# A minibinder against a bacterial TfoX N-terminal domain-containing protein

The binder covers a methionine-rich surface of its target, a bacterial TfoX N-terminal domain-containing protein. Strands and their neighboring loops form a largely hydrophobic patch, accompanied by positively charged side chains and backbone groups available for hydrogen bonding. The 64-residue minibinder meets this surface mainly through two helices.

Target sequence: MAYDEEAAGRVRRCLSAIEGVTEIRMMGGLVFCVNGHMCCGVTGPALMVRVGPDRHAGALAEPSVRPLDIGGGRRPRAFVCVDPAGYADDAALAAWVGRGLAFVGSLAPKKTRQPKKRKPGTGG

Starting binder sequence: SNPDSPDGMFSRMIRAVRNYLKTGKPDLPEDEDTRGMSVDEKRKIVELMVGIAEELLPDVDPAK

The predicted pose of the binder on its target:
């Protein structure tokens, strides 16, 4: 299942004045990074938000919010998923995006990764 | 737990990242999103995915 393109467009508008935004289309979803850090994304109909570990429990207590499950029982403690009812109006969506921006804004800027040499000949 | 299975998306991302870090090959699934990408374009995408995976994996509680 691909991501909700209308929801992605709404998130993009929330981020339109923000510098350092990169979009990564991958594996059927869309991730928004800010200054090299993952901020939020859209997977299927859900909005993924990096609220940070300190705000994780509080966010999960809100209606329409669920843990992010990345498979194998792994649930990153800094991230939540918001179902469509929780971001239906533009003010609610902007607030969720703002939570991701606030957390990412607390982090040191991240350099773009550059591939380093790996040991050649270990492909055996 | 998510019925739309972001599980599948991130699991595939993590596998591709793991392979890239081991072999240096930017092997992405051949699908409508990757059709026609050059090796350089694939490498750029996989490098971004490495950064995402590094932020996701350290956030998982290692005690669970």
């Amino acid at each position: 299942m691909a991501y909700d393109e209308e929801a992605a467009g709404r998130v993009r508008r929330c981020l339109s004045a923000i510098e350092g935004v990169t979009e990564i289309r991958m594996m059927g979803g869309l991730v928004f990074c800010v200054n090299g850090h993952m901020c939020c994304g859209v997977t299927g109909p859900a909005l993924m938000v990096r609220v940070g570990p300190d705000r994780h429990a509080g966010a999960l207590a809100e209606p329409s919010v669920r843990p992010l499950d990345i498979g194998g029982g792994r649930r990153p403690r800094a991230f939540v998923c918001v179902d469509p009812a929780g971001y239906a109006d533009d003010a609610a969506l902007a607030a969720w995006v703002g939570r991701g921006l606030a957390f990412v804004g607390s982090l040191a800027p991240k350099k773009t990764r550059q591939p380093k040499k790996r040991k050649p000949g270990t492909g055996g | 737990s998510n019925p739309d299975s972001p599980d599948g998306m991130f699991s595939r991302m993590i596998r591709a990242v793991r392979n890239y870090l081991k072999t240096g090959k930017p092997d992405l699934p051949e699908d409508e999103d990757t059709r026609g990408m050059s090796v350089d374009e694939k490498r750029k995408i996989v490098e971004l995915m490495v950064g995402i995976a590094e932020e996701l994996l350290p956030d998982v509680d290692p005690a669970k």

All structures and outcomes here come from computation, not from measurement. Each candidate is made from the running best, initially the starting binder, and substitutions always refer to binder residues.

## 1. D4->N

Relative to the running best, D4->N makes the predicted interaction neither stronger nor weaker. The loop aspartate only grazes target G44 and P45. Asparagine rests against target A2, and its backbone hydrogen-bonds to target T43 and G44. These added contacts bring no evident benefit, so D4 stays.

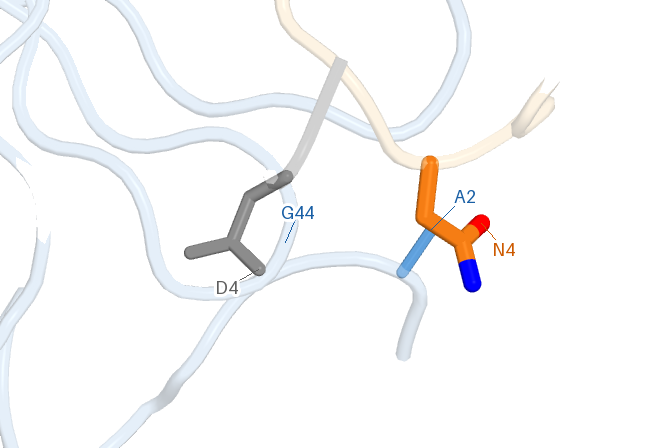
D4->N near target A2 and G44, with the old binder laid onto the new pose, the old side chain gray, the new one orange and target residues blue. Only one of the repeated predictions is pictured each time, with dashes for its possible hydrogen bonds; only those that persist from model to model count as bonds in the text.

## 2. I45->L

The I45->L variant is predicted to bind far more tightly than the running best. In helix 2, isoleucine has no steady target contact, while leucine just brushes target I24 and R25. Moving the side-chain branch away from the backbone may suit the helix better, but the contacts alone do not explain so large a gain. L45 is carried forward.

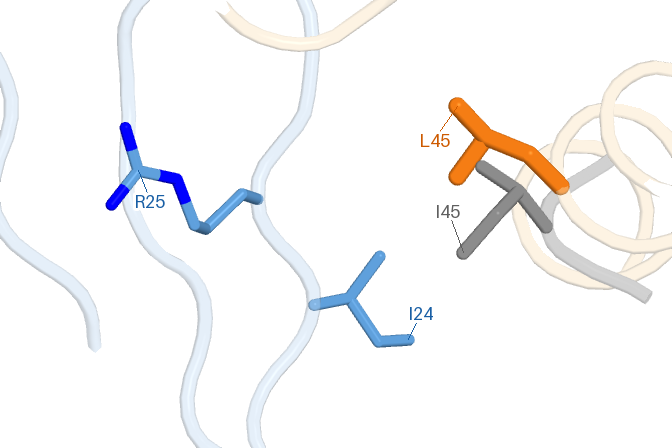
I45->L beside target I24 and R25.

## 3. I14->L

In the modelled complex, the I14->L variant binds about as favorably as the running best. Either side chain reaches from helix 1 to target I70, suggesting that this hydrophobic contact tolerates both shapes. I14 stays.

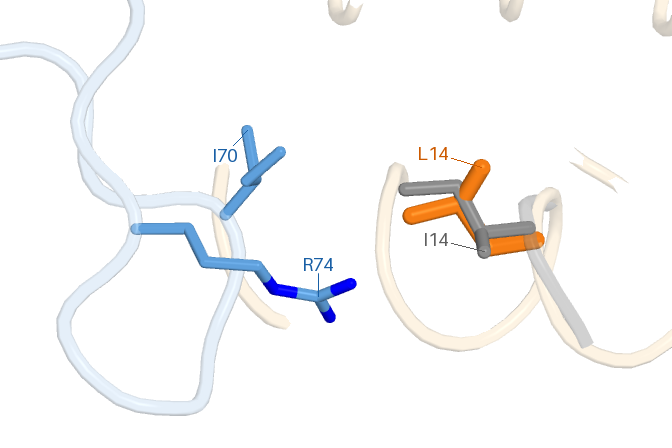
I14->L with target I70 and R74.

## 4. A16->V and E55->D

Together, A16->V and E55->D make the predicted interaction stronger than that of the running best. In helix 1, valine settles against target M27, which alanine hardly reaches. In helix 2, aspartate keeps glutamate's salt bridges to target R50 and K110 and its hydrogen bond to the target M38 backbone. It gives up the hydrogen bond and packing with target H37 and lies against M38 instead.

Elsewhere, binder D4 and P6 gain contacts, while binder I14, I52 and L56 lose some. Fuller hydrophobic packing, a better-fitting acid or both could account for the gain, and neither substitution is tested alone. Both are carried forward.

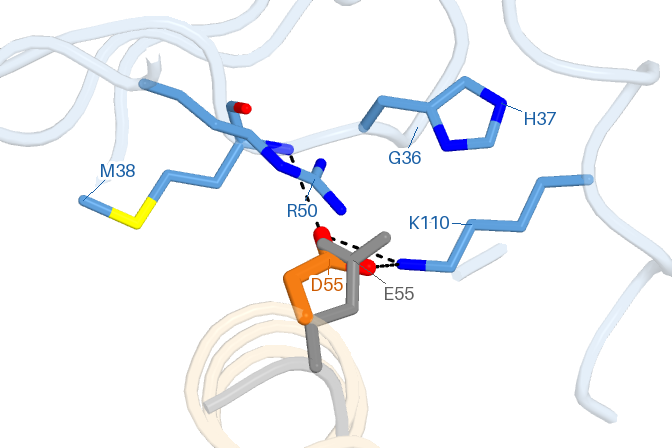
E55->D among target H37, M38, R50 and K110.

## 5. P29->I

The P29->I variant is expected to bind less tightly than the running best. The loop proline sits against target M27, whereas isoleucine finds no lasting partner. Proline's ring may hold the loop in a shape that presents it to the methionine, which hydrophobicity alone cannot ensure. P29 stays.

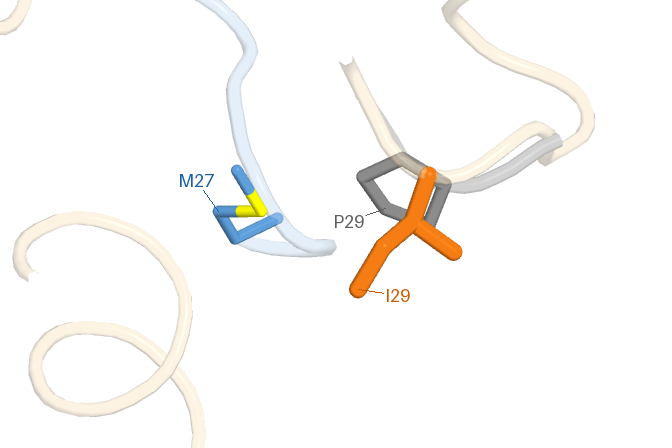
P29->I near target M27.

## 6. K64->W

Computed binding of the K64->W variant is about as favorable as that of the running best. Neither residue at the binder's C-terminus holds a steady target contact, so the large ring appears to have nothing to bury against. Binder I14 regains its contact with target I70 without evident benefit. K64 stays.

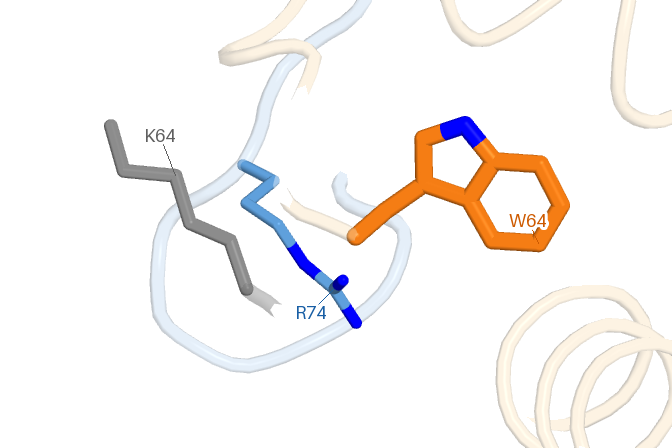
K64->W with target R74.

## 7. R12->F and K44->H

Relative to the running best, R12->F with K44->H weakens the predicted interaction. In helix 1, arginine lies along target M27 and hydrogen-bonds to its backbone. Phenylalanine keeps the packing but cannot donate that bond. Binder position 44, in helix 2, has no steady contact in either form.

The missing hydrogen bond is an uncertain explanation, since binder P6 and D7 also lose contacts and the two substitutions arrive together. Neither is kept.

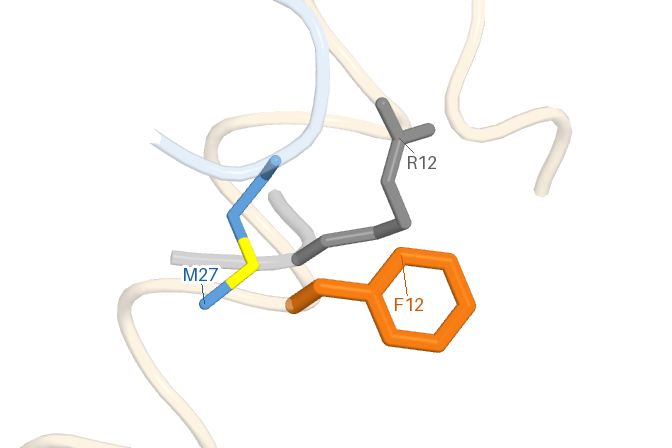
R12->F beside target M27.

## 8. D4->L

The D4->L variant is predicted to bind about as tightly as the running best. The loop trades a hydrogen bond with target G44 for one with target T43. Both use the binder's backbone, which may explain why aspartate, asparagine and leucine fare alike. D4 stays.

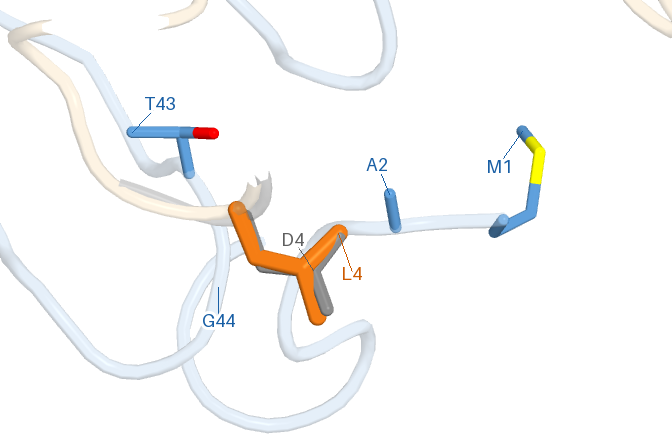
D4->L with target M1, A2, T43 and G44.

## 9. L45->Y

In the modelled complex, the L45->Y variant binds less favorably than the running best. Where leucine skims target I24 and R25, tyrosine presses against target R25 and M26 and hydrogen-bonds to the R25 backbone. Binder D4 loses its bond to target G44. Accommodating the ring may cost more than its new contacts return. L45 stays.

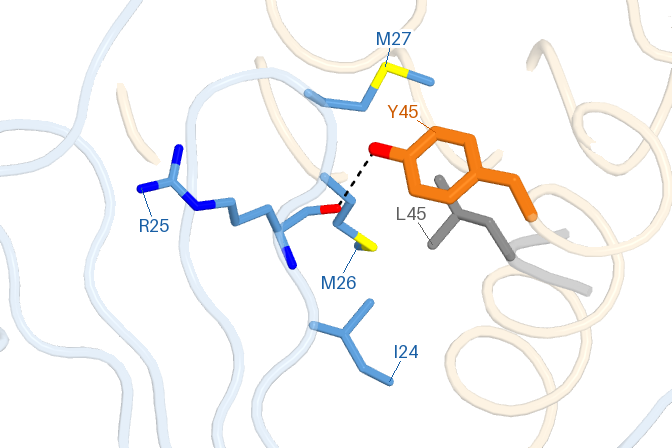
L45->Y alongside target I24, R25, M26 and M27.

## 10. L45->F

Compared with the running best, L45->F makes the computed interaction weaker. Phenylalanine contacts target M26 in place of leucine's light touch on target I24 and R25. Since this ring lacks tyrosine's hydroxyl and also falls short, aromatic bulk or shape is the likelier problem. L45 stays.

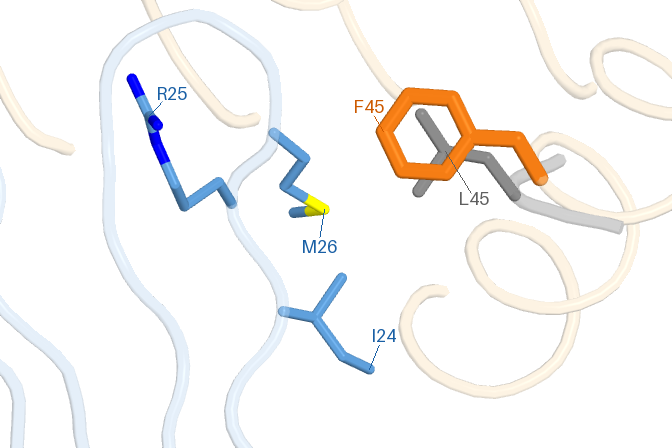
L45->F alongside target I24, R25 and M26.

## 11. F10->E

The F10->E variant is predicted to bind far less tightly than the running best. From helix 1, phenylalanine nestles among target M26, M38, M48, L68 and I70. The glutamate variant cannot be placed reliably on the target, so its contacts are unknown. Losing the ring and introducing a charge into this hydrophobic pocket probably removes a central anchor. F10 stays.

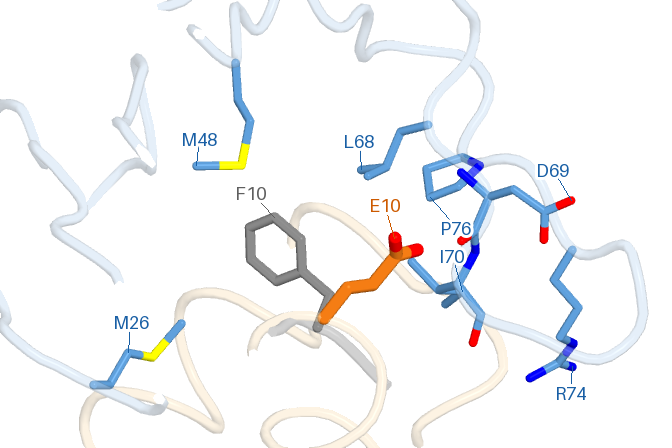
F10->E, with the variant laid onto the earlier design's pose, among target M26, M48, L68 and I70.

## 12. D55->P

Modelled binding of the D55->P variant is far less favorable than that of the running best. Proline still touches target R50, but the salt bridges to target R50 and K110 and the hydrogen bond to the target M38 backbone disappear. Binder F10, I52 and L57 also lose hydrophobic contacts. Besides removing the charge, proline may distort helix 2, as it has no backbone amide hydrogen. D55 stays.

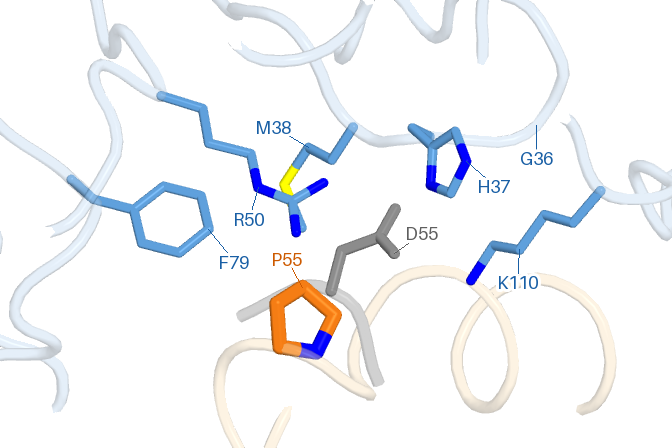
D55->P among target M38, R50, F79 and K110.

## 13. I52->Y and L56->I

Relative to the running best, I52->Y with L56->I makes the predicted interaction much weaker. Both sit in helix 2. Binder I52 contacts target M26 and V31, whereas tyrosine spreads across target I24, M26, C33 and M38. At binder position 56, isoleucine keeps leucine's contact with target F79 but loses target P76.

Binder F10 also parts from target M26, and binder D55 loses its backbone partner on target M38. The pair may disturb how the helices seat, though the effect cannot be assigned to either substitution. Neither is kept.

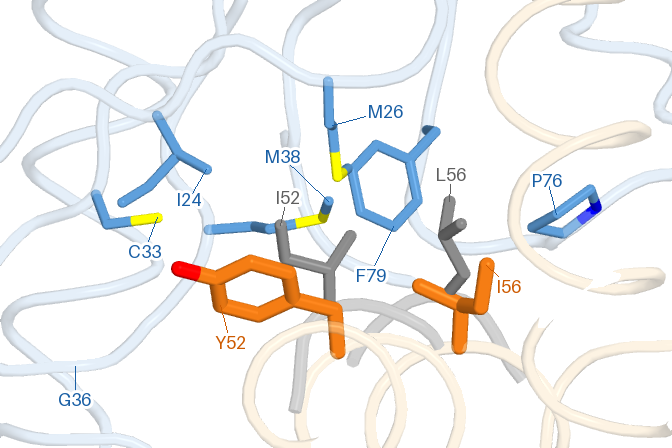
I52->Y and L56->I with target I24, M26, C33, M38, P76 and F79.

## 14. D7->A

The D7->A variant is expected to bind more tightly than the running best. In helix 1, aspartate touches target D69 and hydrogen-bonds to its backbone. Alanine keeps the contact and forms a backbone-to-backbone bond instead. Removing a negative charge beside the target's aspartate plausibly relieves repulsion.

Among other shifts, binder I52 gains target I24, and target M38 loses binder F10 but gains binder L56. A7 is carried forward.

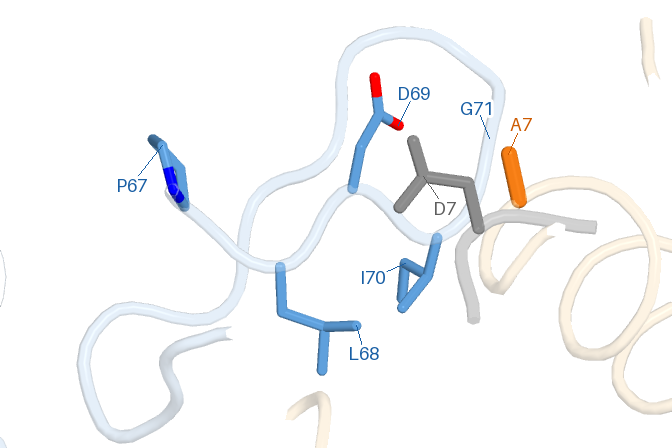
D7->A beside target L68, D69, I70 and G71.

## 15. A7->T

In the modelled complex, the A7->T variant binds about as favorably as the running best. Like alanine, threonine touches target D69 and hydrogen-bonds to its backbone. Both are small and neutral, consistent with charge being aspartate's drawback here. A7 stays.

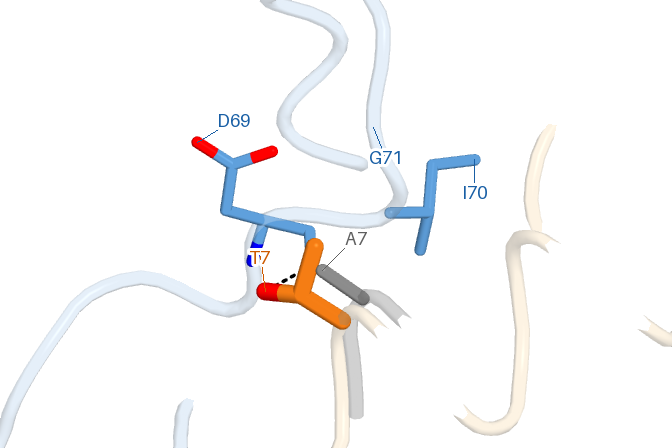
A7->T beside target D69, I70 and G71.

## 16. R12->K

Relative to the running best, R12->K leaves the predicted interaction essentially unchanged. Lysine preserves the packing against target M27 but lacks arginine's hydrogen bond to its backbone. That bond therefore seems dispensable, and its loss alone is unlikely to explain candidate 7. A long, flexible, positive side chain may matter more. R12 stays.

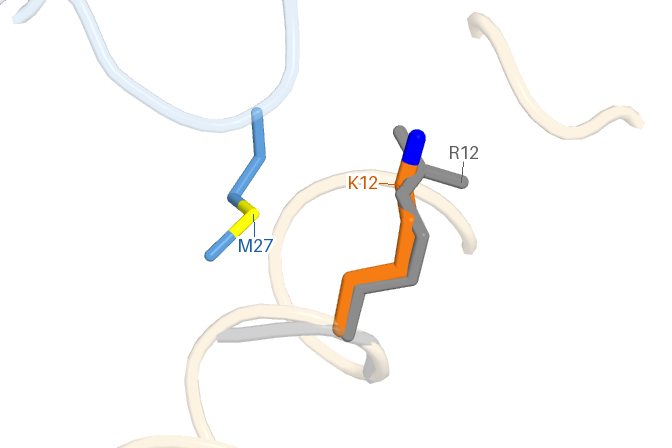
R12->K beside target M27.

## 17. P6->N

The P6->N variant is predicted to bind less tightly than the running best. Early in helix 1, proline rests on target T43 and L68. Asparagine keeps these and adds target M48 and C81, while binder D4 loses its hydrogen bond to target T43. A polar amide may suit these mostly nonpolar neighbors poorly, and proline's rigidity may help start the helix. P6 stays.

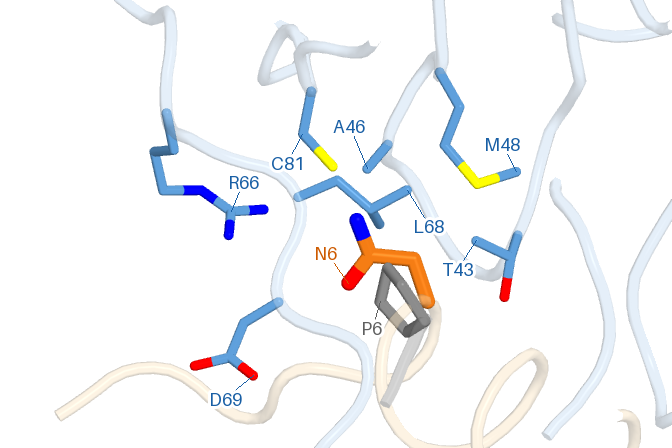
P6->N among target T43, M48, L68 and C81.

## 18. K44->T

Computed binding of the K44->T variant is about as favorable as that of the running best. Neither side chain engages the target steadily from this helix 2 position, which probably explains the tolerance. K44 stays.

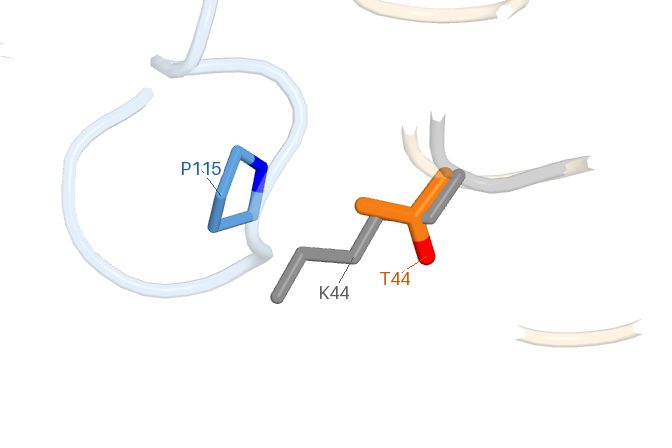
K44->T with target P115.

## 19. D55->W

Relative to the running best, D55->W makes the predicted interaction far weaker. Tryptophan lies against target H37, R50 and K110, but forfeits aspartate's salt bridges and its hydrogen bond to the target M38 backbone. Binder G51 also loses its backbone bond to target K110. As with proline, contact without a negative charge appears insufficient. D55 stays.

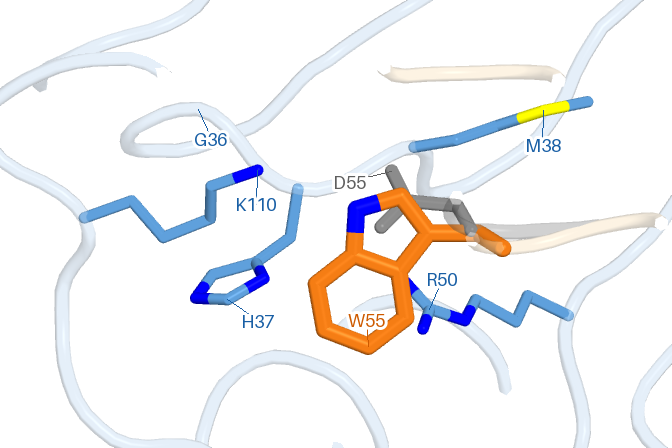
D55->W among target H37, M38, R50 and K110.

## The overall best design

Candidate 14 is the overall best, carrying D7->A, A16->V, I45->L and E55->D. It is predicted to bind far more favorably than the starting binder, and its interface is modelled with confidence.

Final binder sequence: SNPDSPAGMFSRMIRVVRNYLKTGKPDLPEDEDTRGMSVDEKRKLVELMVGIAEDLLPDVDPAK

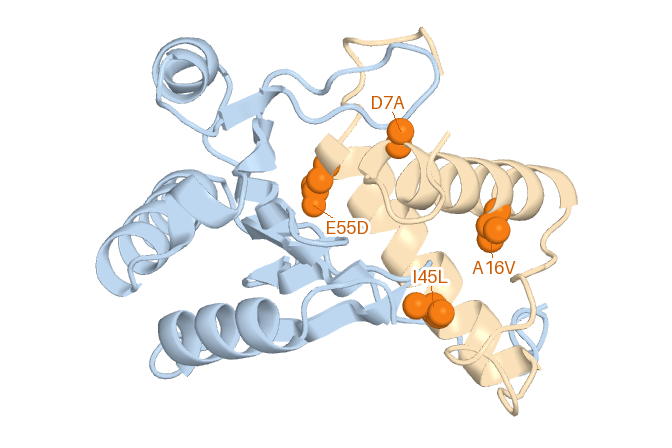
The whole final complex, with the target pale blue, the binder pale orange and the side chains that differ from the start as orange spheres.

## What this target wants from a binder

The predictions favor a hydrophobic center paired with an acidic anchor. Binder F10 supplies an aromatic ring among target M26, M48, L68 and I70. Binder M9, M13, V16, P29 and M49 cover target M26 and M27, while binder I52 and L56 extend the nonpolar face. Binder position 55 favors a carboxylate that reaches target R50, K110 and the M38 backbone, although aspartate's advantage over glutamate is not separated from A16->V.

Around this center, the models prefer proline at binder positions 6 and 29, a small neutral residue at 7, arginine or lysine at 12, and leucine at 45. Binder positions 4, 14 and 64 tolerate the substitutions tried, and 44 accepts threonine.

The predictions disfavor an acid at binder position 7 or 10, proline or tryptophan at 55, isoleucine or an aromatic ring at 45, and Y52 combined with I56. They favor a suitable shape and charge at each site over simply touching more of the target.